The binder in this study covers a patch made mostly of loops, with a few strands alongside, where nonpolar side chains mix with several aspartates. The patch belongs to the copper resistance protein NlpE N-terminal domain-containing protein from Prosthecochloris, and the binder is an 86-residue helical minibinder.

Target sequence: MAKTLAEWAGTYHGILPCADCEGIETIITLNTDGTYSKTMRYLGKKPATFVDEGRFSRSPGTDCIHLSGYDCGPDHYLVGDDKLIQLDMDKQRITGTLAEHYILRKRK

Starting binder: QNYYEKKFDELSDLVEKIAKKMKSKHRKQRLKEIKDKFIEYVKEILIFGSKEIEKKLKEFIEIAKFEHINRDFLEMIEEILKLLNQ

Predicted structure:
């Protein structure tokens, strides 16, 4: 259904786990024209900020989106009520004690 | 012959192969950092046998597998981990 682009558009924010730092402040903006931007700021002693840009697409029959533009790093998200949920490489929800930390919330 | 050193060389070669496809210089660097840190942990375990270092490696991988999404890379990581559990 095509109506979801307008509903999904917005800016989503979360602080995601980092394997060797204090966290990855992540901002994903989904635009109504089908483009995205993703900003990642690695928090810690030597913070670094990176920006990726590209197009996103929907997996047919699902609420799963794919951010195109690179091969490595998380690029599948489940779109929910005012949130994006980062998925694993098999497009499944991340479970366990860290599961809540892989949710980005839509800014108002 | 040092079986782990061969596996580290194979992992490094795979990372270079993956990096050739990547657009972003900083993402290439991050992948290499994850690989280098993993190898460092494994080498320390092989030298010292410390359960403290083994715990840190587990914690590192539990998070790193969601930062870097490449099936071949993660499979090779798991292969090396199986060797450590023997």
């Amino acid at each position: 259904m095509a109506k979801t682009l307008a509903e999904w558009a917005g800016t989503y924010h979360g602080i995601l786990p980092c394997a060797d730092c204090e966290g990855i402040e992540t901002i994903i903006t989904l635009n109504t024209d089908g483009t995205y931007s993703k900003t990642m700021r690695y928090l810690g002693k030597k913070p670094a900020t990176f920006v990726d840009e590209g197009r996103f697409s929907r997996s047919p029959g699902t609420d799963c989106i794919h951010l195109s533009g690179y091969d490595c790093g998380p690029d599948h998200y489940l779109v929910g009520d005012d949130k994006l949920i980062q998925l694993d490489m098999d497009k499944q929800r991340i479970t366990g004690t860290l599961a809540e930390h892989y949710i980005l919330r839509k800014r108002k | 012959q040092n079986y782990y050193e061969k596996k580290f060389d194979e992992l490094s070669d795979l990372v270079e192969k993956i990096a050739k496809k990547m657009k972003s210089k900083h993402r290439k660097q991050r992948l290499k950092e994850i690989k280098d840190k993993f190898i460092e942990y494994v080498k320390e375990i092989l030298i010292f046998g410390s359960k403290e270092i083994e715990k840190k490696l587990k914690e590192f991988i539990e998070i790193a597998k969601f930062e870097h999404i490449n099936r071949d890379f993660l499979e090779m990581i798991e292969e090396i981990l199986k060797l450590l559990n023997q």

Every structure and binding outcome here is a computer prediction, not a measurement. Each mutant is built on and compared with the current lead, the best design up to that point.

## Mutant 1: position 27

In the binder's second helix, Arg27 forms a salt bridge with target Asp52 and a hydrogen bond to the backbone of target Cys72. With methionine in place of Arg27, is predicted binding tighter, looser or the same?

Result: Tighter, and this mutant becomes the current lead. Met27 gives up both polar interactions and rests against Cys72. A flexible nonpolar side chain may suit this spot better than a charge that is costly to strip of water.

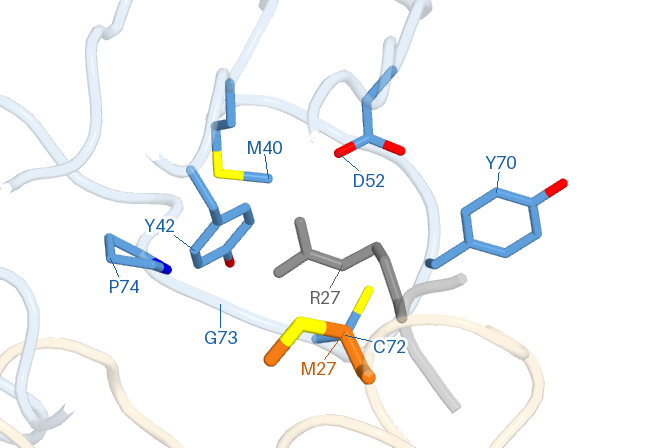
Methionine (orange) in place of Arg27 (gray), with target residues including Asp52, Cys72 and Gly73 in blue. Dashes in these pictures mark polar contacts in a single prediction; only those that persist from model to model count as bonds in the text.

## Mutant 2: position 65

Lys65, in the third helix, only grazes target Met89. Would leucine in place of Lys65 be expected to raise or lower binding?

Result: Neither, most likely, so the lead stands. Leucine also just grazes Met89, probably too distant for its hydrophobicity to count.

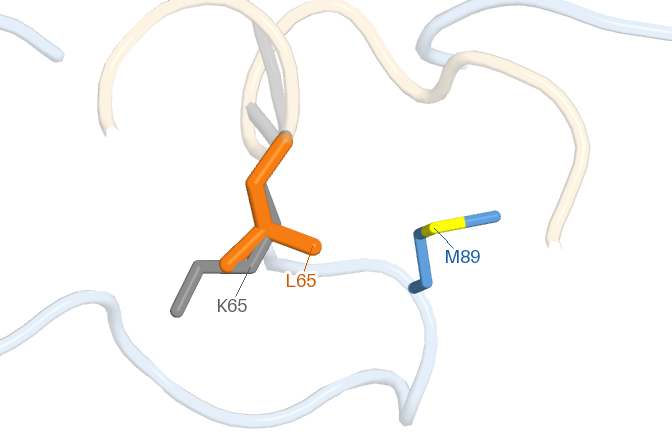
Leucine in place of Lys65, with target Met89.

## Mutant 3: positions 63 and 67

In the third helix, Ile63 lies against target Pro17, Cys18 and Ala19, while Glu67 hydrogen-bonds to the Ala19 backbone and touches target Ile24. Are tyrosine in place of Ile63 and valine in place of Glu67 bad news for predicted binding?

Result: Yes, very bad news, and both are dropped. The binder has no reliable modelled placement. Tyrosine may crowd the loop, and valine's side chain cannot hydrogen-bond, but the blame cannot be divided.

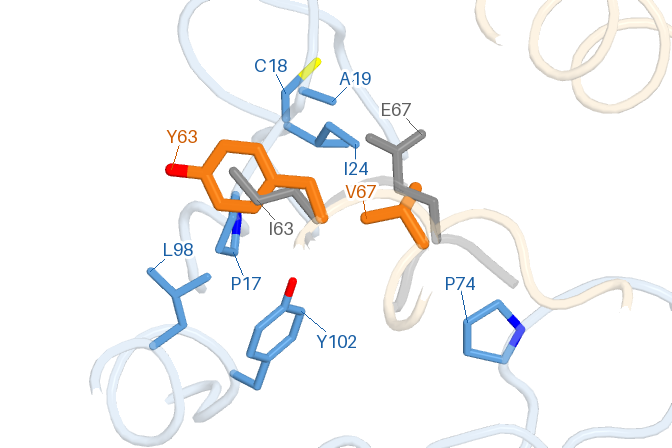
Tyrosine in place of Ile63 and valine in place of Glu67, with target Pro17, Cys18, Ala19 and Ile24.

## Mutant 4: position 66

Binder Phe66 nestles among target Asp88, Ile94, Leu98 and Tyr102, and its backbone hydrogen-bonds to target Gln86. What is the predicted verdict on tyrosine in place of Phe66: tighter, looser or the same?

Result: About the same, and phenylalanine stays. Tyrosine keeps all these contacts, suggesting that the ring does the work and the hydroxyl adds little.

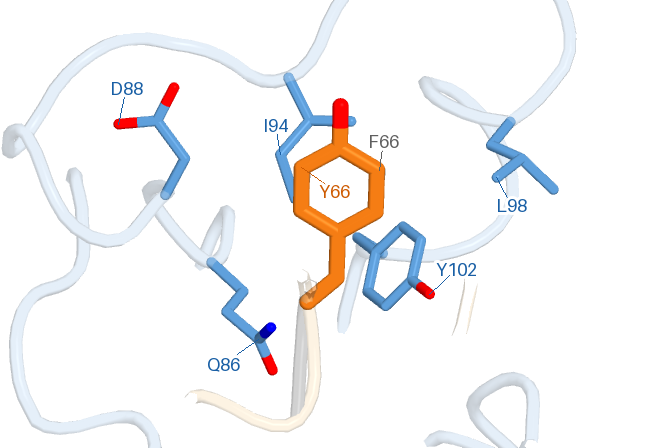
Tyrosine in place of Phe66, with target Gln86, Asp88, Ile94, Leu98 and Tyr102.

## Mutant 5: position 26

His26, in the second helix, leans on target Phe50. Is asparagine in place of His26 predicted to raise or lower binding?

Result: Lower it, most likely, so histidine stays. Asparagine still reaches Phe50, but a small amide is probably a poorer partner for an aromatic ring than histidine's own ring.

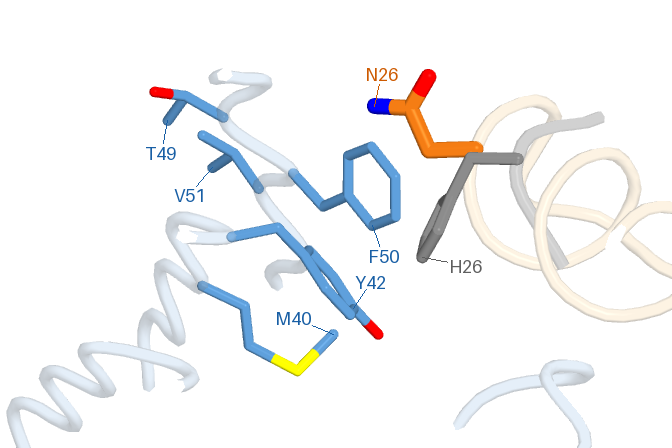
Asparagine in place of His26, with target Met40, Tyr42 and Phe50.

## Mutant 6: position 77

Ile77, in the fourth helix, makes no lasting contact with the target. Is methionine in place of Ile77 bad news for predicted binding?

Result: No, it's good news, and the lead now carries Met27 and Met77. Methionine makes no lasting contact either, so the interface doesn't explain the gain. Packing within the binder is one possibility.

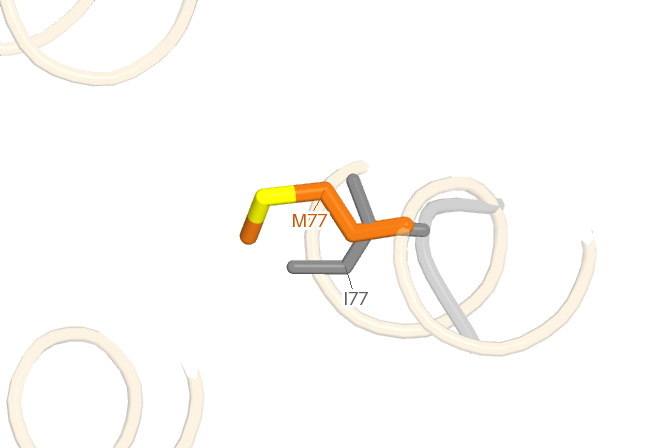
Methionine in place of Ile77, with no target residue near enough to draw.

## Mutant 7: positions 26 and 60

Binder His26 touches target Phe50, and Phe60, in the third helix, covers target Ala19. With valine in place of His26 and isoleucine in place of Phe60, is modelled binding tighter, looser or the same?

Result: Much looser, and neither is kept. Val26 meets target Tyr42 instead, Ile60 hardly reaches Ala19, and binder Met22 and Lys23 lose hold of target Cys72 and Asp71. New contacts elsewhere don't compensate. Trading two rings for smaller, branched side chains may spoil the fit, though their separate effects are unknown.

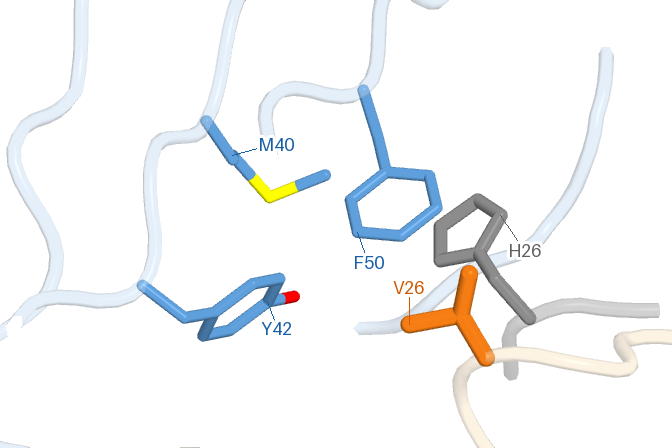
Valine in place of His26, with target Met40, Tyr42 and Phe50.

## Mutant 8: position 6

Lys6, in the first helix, has no steady partner on the target. Would glutamate in place of Lys6 be expected to raise or lower binding?

Result: Neither, in all likelihood, and the lead is unchanged. Glutamate finds no partner either, so the charge reversal is probably too remote to matter.

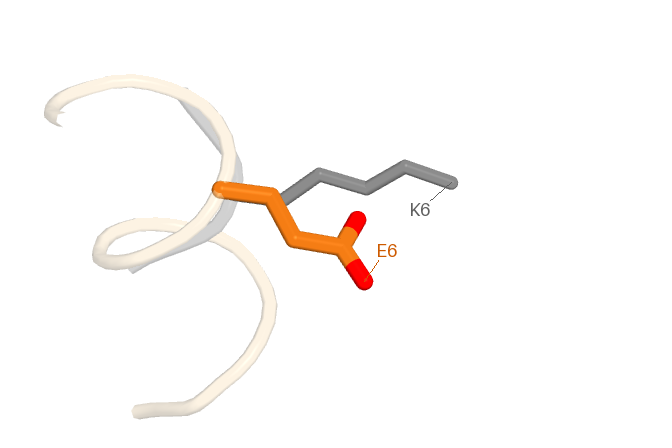
Glutamate in place of Lys6, with no target residue close enough to show.

## Mutant 9: positions 67 and 71

Binder Glu67 contacts target Ile24 and the Ala19 backbone, while Arg71, in the fourth helix, pairs with target Asp90. Do arginine in place of Glu67 and tyrosine in place of Arg71 spell bad news for predicted binding?

Result: Yes, very bad news, and the pair is discarded. No dependable binding arrangement emerges. Arginine reverses the charge at 67 and tyrosine cannot form a salt bridge; either or both could be responsible.

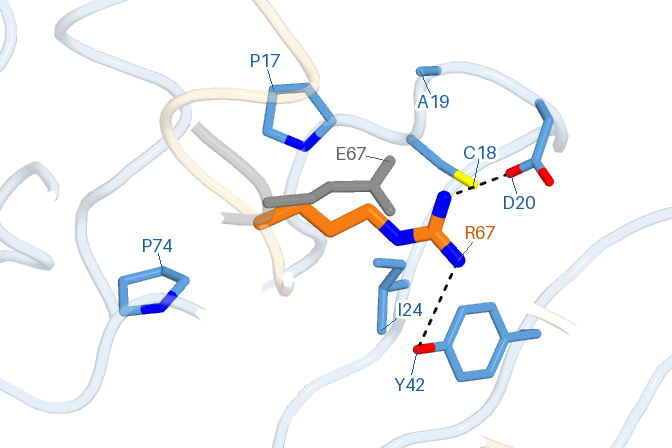
Arginine in place of Glu67, with target Ala19, Asp20 and Ile24.

## Mutant 10: position 68

In the loop after the binder's third helix, His68 touches target Gly73, Pro74, Asp88 and Met89 and hydrogen-bonds to the backbone of target Leu87. With glycine in place of His68, is predicted binding tighter, looser or the same?

Result: About the same, and histidine is retained. Glycine loses those contacts but forms a backbone-to-backbone hydrogen bond with Gly73, which may offset the loss.

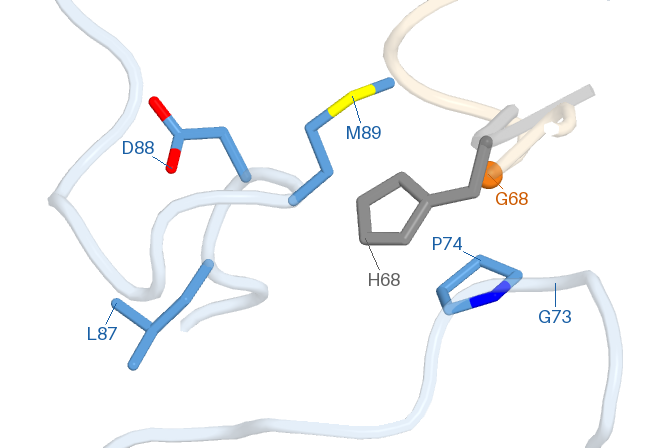
Glycine in place of His68, with target Gly73, Pro74, Leu87, Asp88 and Met89.

## Mutant 11: position 69

In the same binder loop, Ile69 just brushes target Met89. Is valine in place of Ile69 expected to raise or lower binding?

Result: Most likely neither, so the lead stands. Valine contacts target Gly73, Pro74 and Met89 and forms a backbone hydrogen bond with Cys72. Binder His68, however, lets go of Gly73 and Pro74, and Phe66 of target Leu98, so gains and losses seem to cancel.

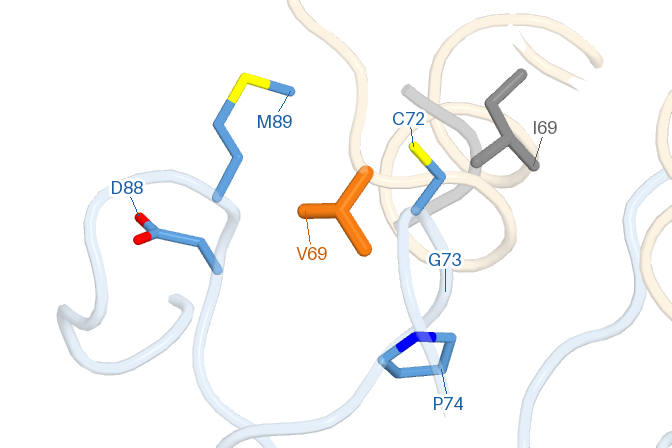
Valine in place of Ile69, with the old binder overlaid on the new pose beside target Cys72, Gly73, Pro74 and Met89.

## Mutant 12: positions 15 and 25

Neither Val15, in the first helix, nor Lys25, in the second, touches the target steadily. Are alanine in place of Val15 and glutamine in place of Lys25 bad news for predicted binding?

Result: No, they're good news, and both join the lead. Neither new residue makes steady contact, but binder Met27 now reaches target Gly73 and binder Lys37 meets target Asp20. The second helix may settle differently, though neither substitution can be credited alone.

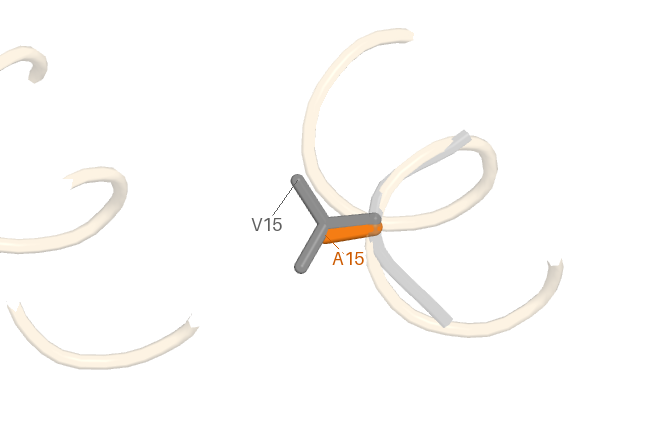
Alanine in place of Val15, with no target residue within drawing range.

## Mutant 13: position 67

Binder Glu67 hydrogen-bonds to the backbone of target Ala19 and rests on Ile24. What is the modelled verdict on aspartate in place of Glu67: tighter, looser or the same?

Result: Looser, so glutamate stays. Aspartate loses the hydrogen bond and only skims target Ile24, Gly73 and Pro74. Binder His26 also loses the contacts it has by now with target Met40 and Tyr42. With charge unchanged, being one carbon shorter is the likely problem.

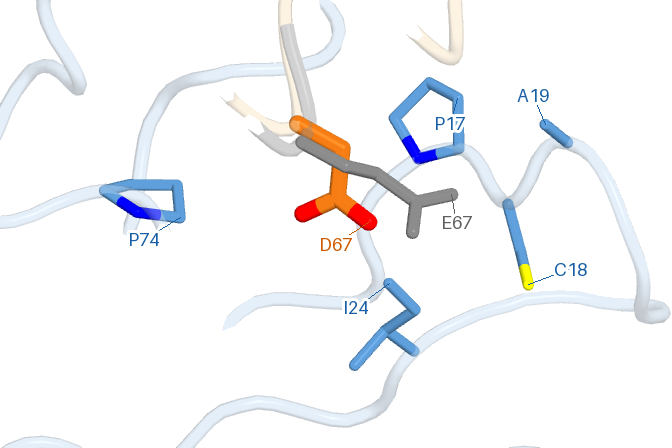
Aspartate in place of Glu67, with target Ala19, Ile24 and Pro74.

## Mutant 14: positions 23 and 60

Lys23, in a binder loop, makes a backbone hydrogen bond to target Asp71, and Phe60 sits on target Ala19. Would tyrosine in place of Lys23 and tryptophan in place of Phe60 be expected to raise or lower binding?

Result: Lower it greatly, most likely, and both are rejected. Trp60 still covers Ala19, but Tyr23 loses the hydrogen bond, and binder Met27 shifts from target Cys72 and Gly73 to Tyr70. Either bulky ring could be nudging the binder out of position.

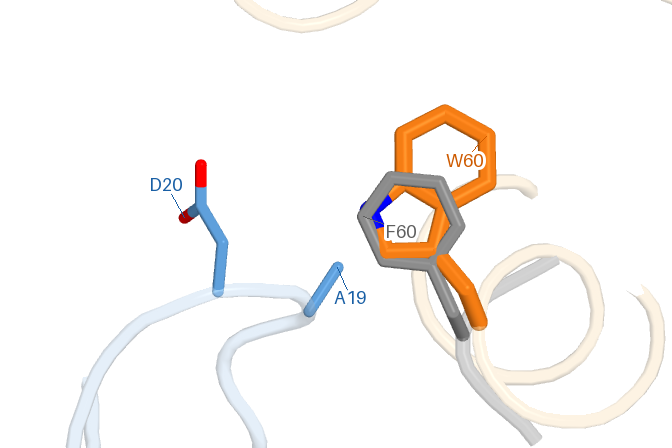
Tryptophan in place of Phe60, with target Ala19 and Asp20.

## Mutant 15: position 69

Binder Ile69 has only its glancing contact with target Met89. Is threonine in place of Ile69 bad news for predicted binding?

Result: Yes, it's bad news, and isoleucine stays. Like valine, threonine touches Met89 and makes a backbone hydrogen bond with target Cys72, but binder Met27 loses Cys72 and Gly73. Since the similarly shaped valine is tolerated, albeit in an earlier lead, the polar hydroxyl may be the liability.

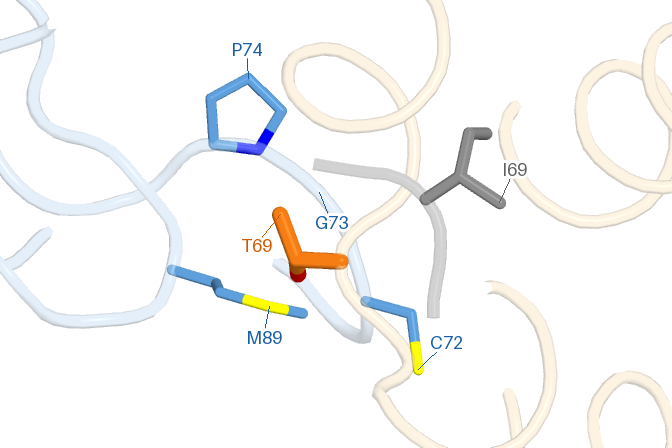
Threonine in place of Ile69, with the old binder overlaid on the new pose beside target Cys72, Gly73, Pro74 and Met89.

## Mutant 16: positions 30 and 68

Arg30, in the second helix, pairs with target Asp20 and lies against Tyr42, close to the like-charged Lys45. Binder His68 spans the target loops around Pro74 and Asp88. With tryptophan in place of Arg30 and tyrosine in place of His68, is predicted binding tighter, looser or the same?

Result: Looser, and the lead stands. Tyr68 keeps histidine's contacts and adds a hydrogen bond to the Asp88 backbone. Trp30 loses the salt bridge and scarcely meets Asp20, while binder His26 leaves target Met40 and Tyr42. That casts suspicion on tryptophan without proving it responsible.

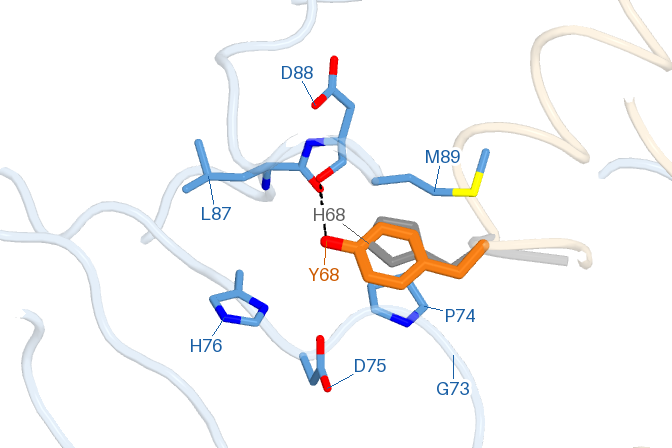
Tyrosine in place of His68, with target Gly73, Pro74, Leu87, Asp88 and Met89.

## Mutant 17: positions 33 and 64

Glu33, in the second helix, forms a salt bridge with target Lys45 but sits near the like-charged Asp20. Ala64, in the third, grazes target Ala19. Are methionine in place of Glu33 and glycine in place of Ala64 predicted to raise or lower binding?

Result: Lower it, most likely, so neither is adopted. Met33 removes the repulsion but also the salt bridge, and Gly64 still grazes Ala19. The lost charge pair, glycine's tendency to loosen helices, or both could explain the drop.

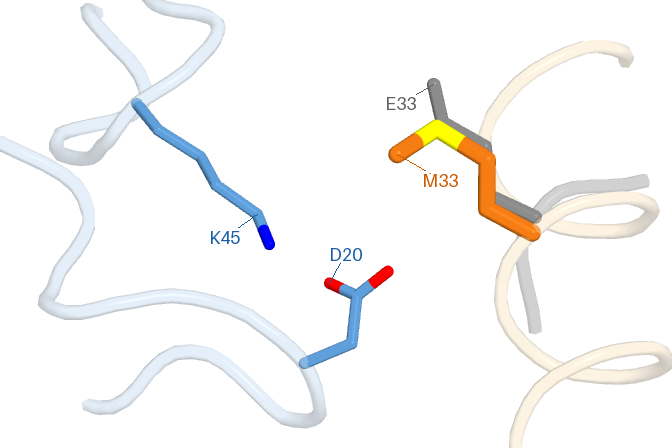
Methionine in place of Glu33, with target Asp20 and Lys45.

## Mutant 18: position 68

Binder His68 touches target Gly73, Pro74, Asp88 and Met89, with a hydrogen bond to the Leu87 backbone. Is lysine in place of His68 bad news for predicted binding?

Result: Yes, it's bad news, and histidine remains. Lysine trades those contacts for a salt bridge with target Asp75, while binder Met27, Lys37 and Leu74 lose target Gly73, Asp20 and Met89, respectively. Because glycine is tolerated here, this wider shift is a likelier cause than the missing ring alone.

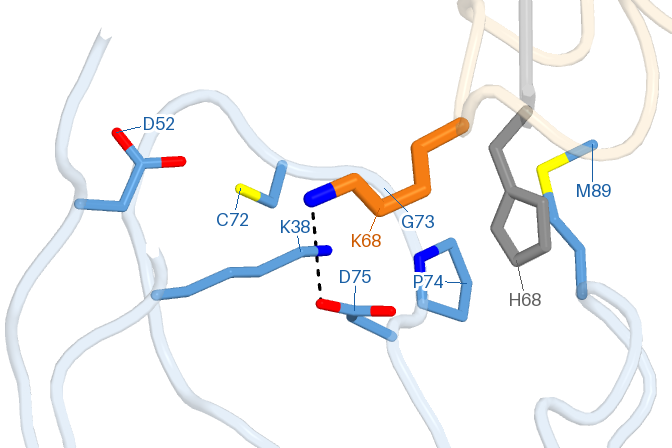
Lysine in place of His68, with target Gly73, Pro74, Asp75 and Met89.

## What this target wants

The best design is mutant 12, predicted to bind far better than the start through a confidently modelled interface. It carries alanine in place of Val15, glutamine in place of Lys25, and methionine in place of both Arg27 and Ile77.

Final binder: QNYYEKKFDELSDLAEKIAKKMKSQHMKQRLKEIKDKFIEYVKEILIFGSKEIEKKLKEFIEIAKFEHINRDFLEMMEEILKLLNQ

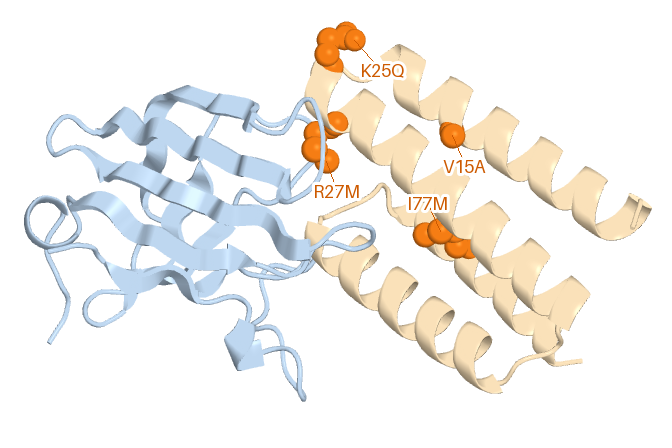
The final complex, with the target in pale blue, the binder in pale orange and side chains that differ from the start as orange spheres.

In the binder's second helix, the predictions favor histidine at 26 against target Met40, Tyr42 and Phe50, and methionine over arginine at 27 against Cys72 and Gly73. In the third, they favor full-length glutamate at 67 to reach the target's Ala19 backbone, and phenylalanine or tyrosine at 66 beside target Ile94, Leu98 and Tyr102. The following loop accepts histidine or glycine at 68 and a nonpolar isoleucine or valine at 69.

Binder Phe60 and Ile63 cover the target loop around Ala19, Lys23 holds target Asp71 through a backbone hydrogen bond, and Arg30, Glu33 and Arg71 pair with target Asp20, Lys45 and Asp90. Keeping them looks prudent, though the evidence comes only from double mutants.

The predictions argue against asparagine at 26, aspartate at 67, lysine at 68 and threonine at 69, and against trusting a new salt bridge or hydrogen bond that disturbs contacts elsewhere. They also reward looking beyond the interface, since three of the four retained substitutions make no steady contact with the target.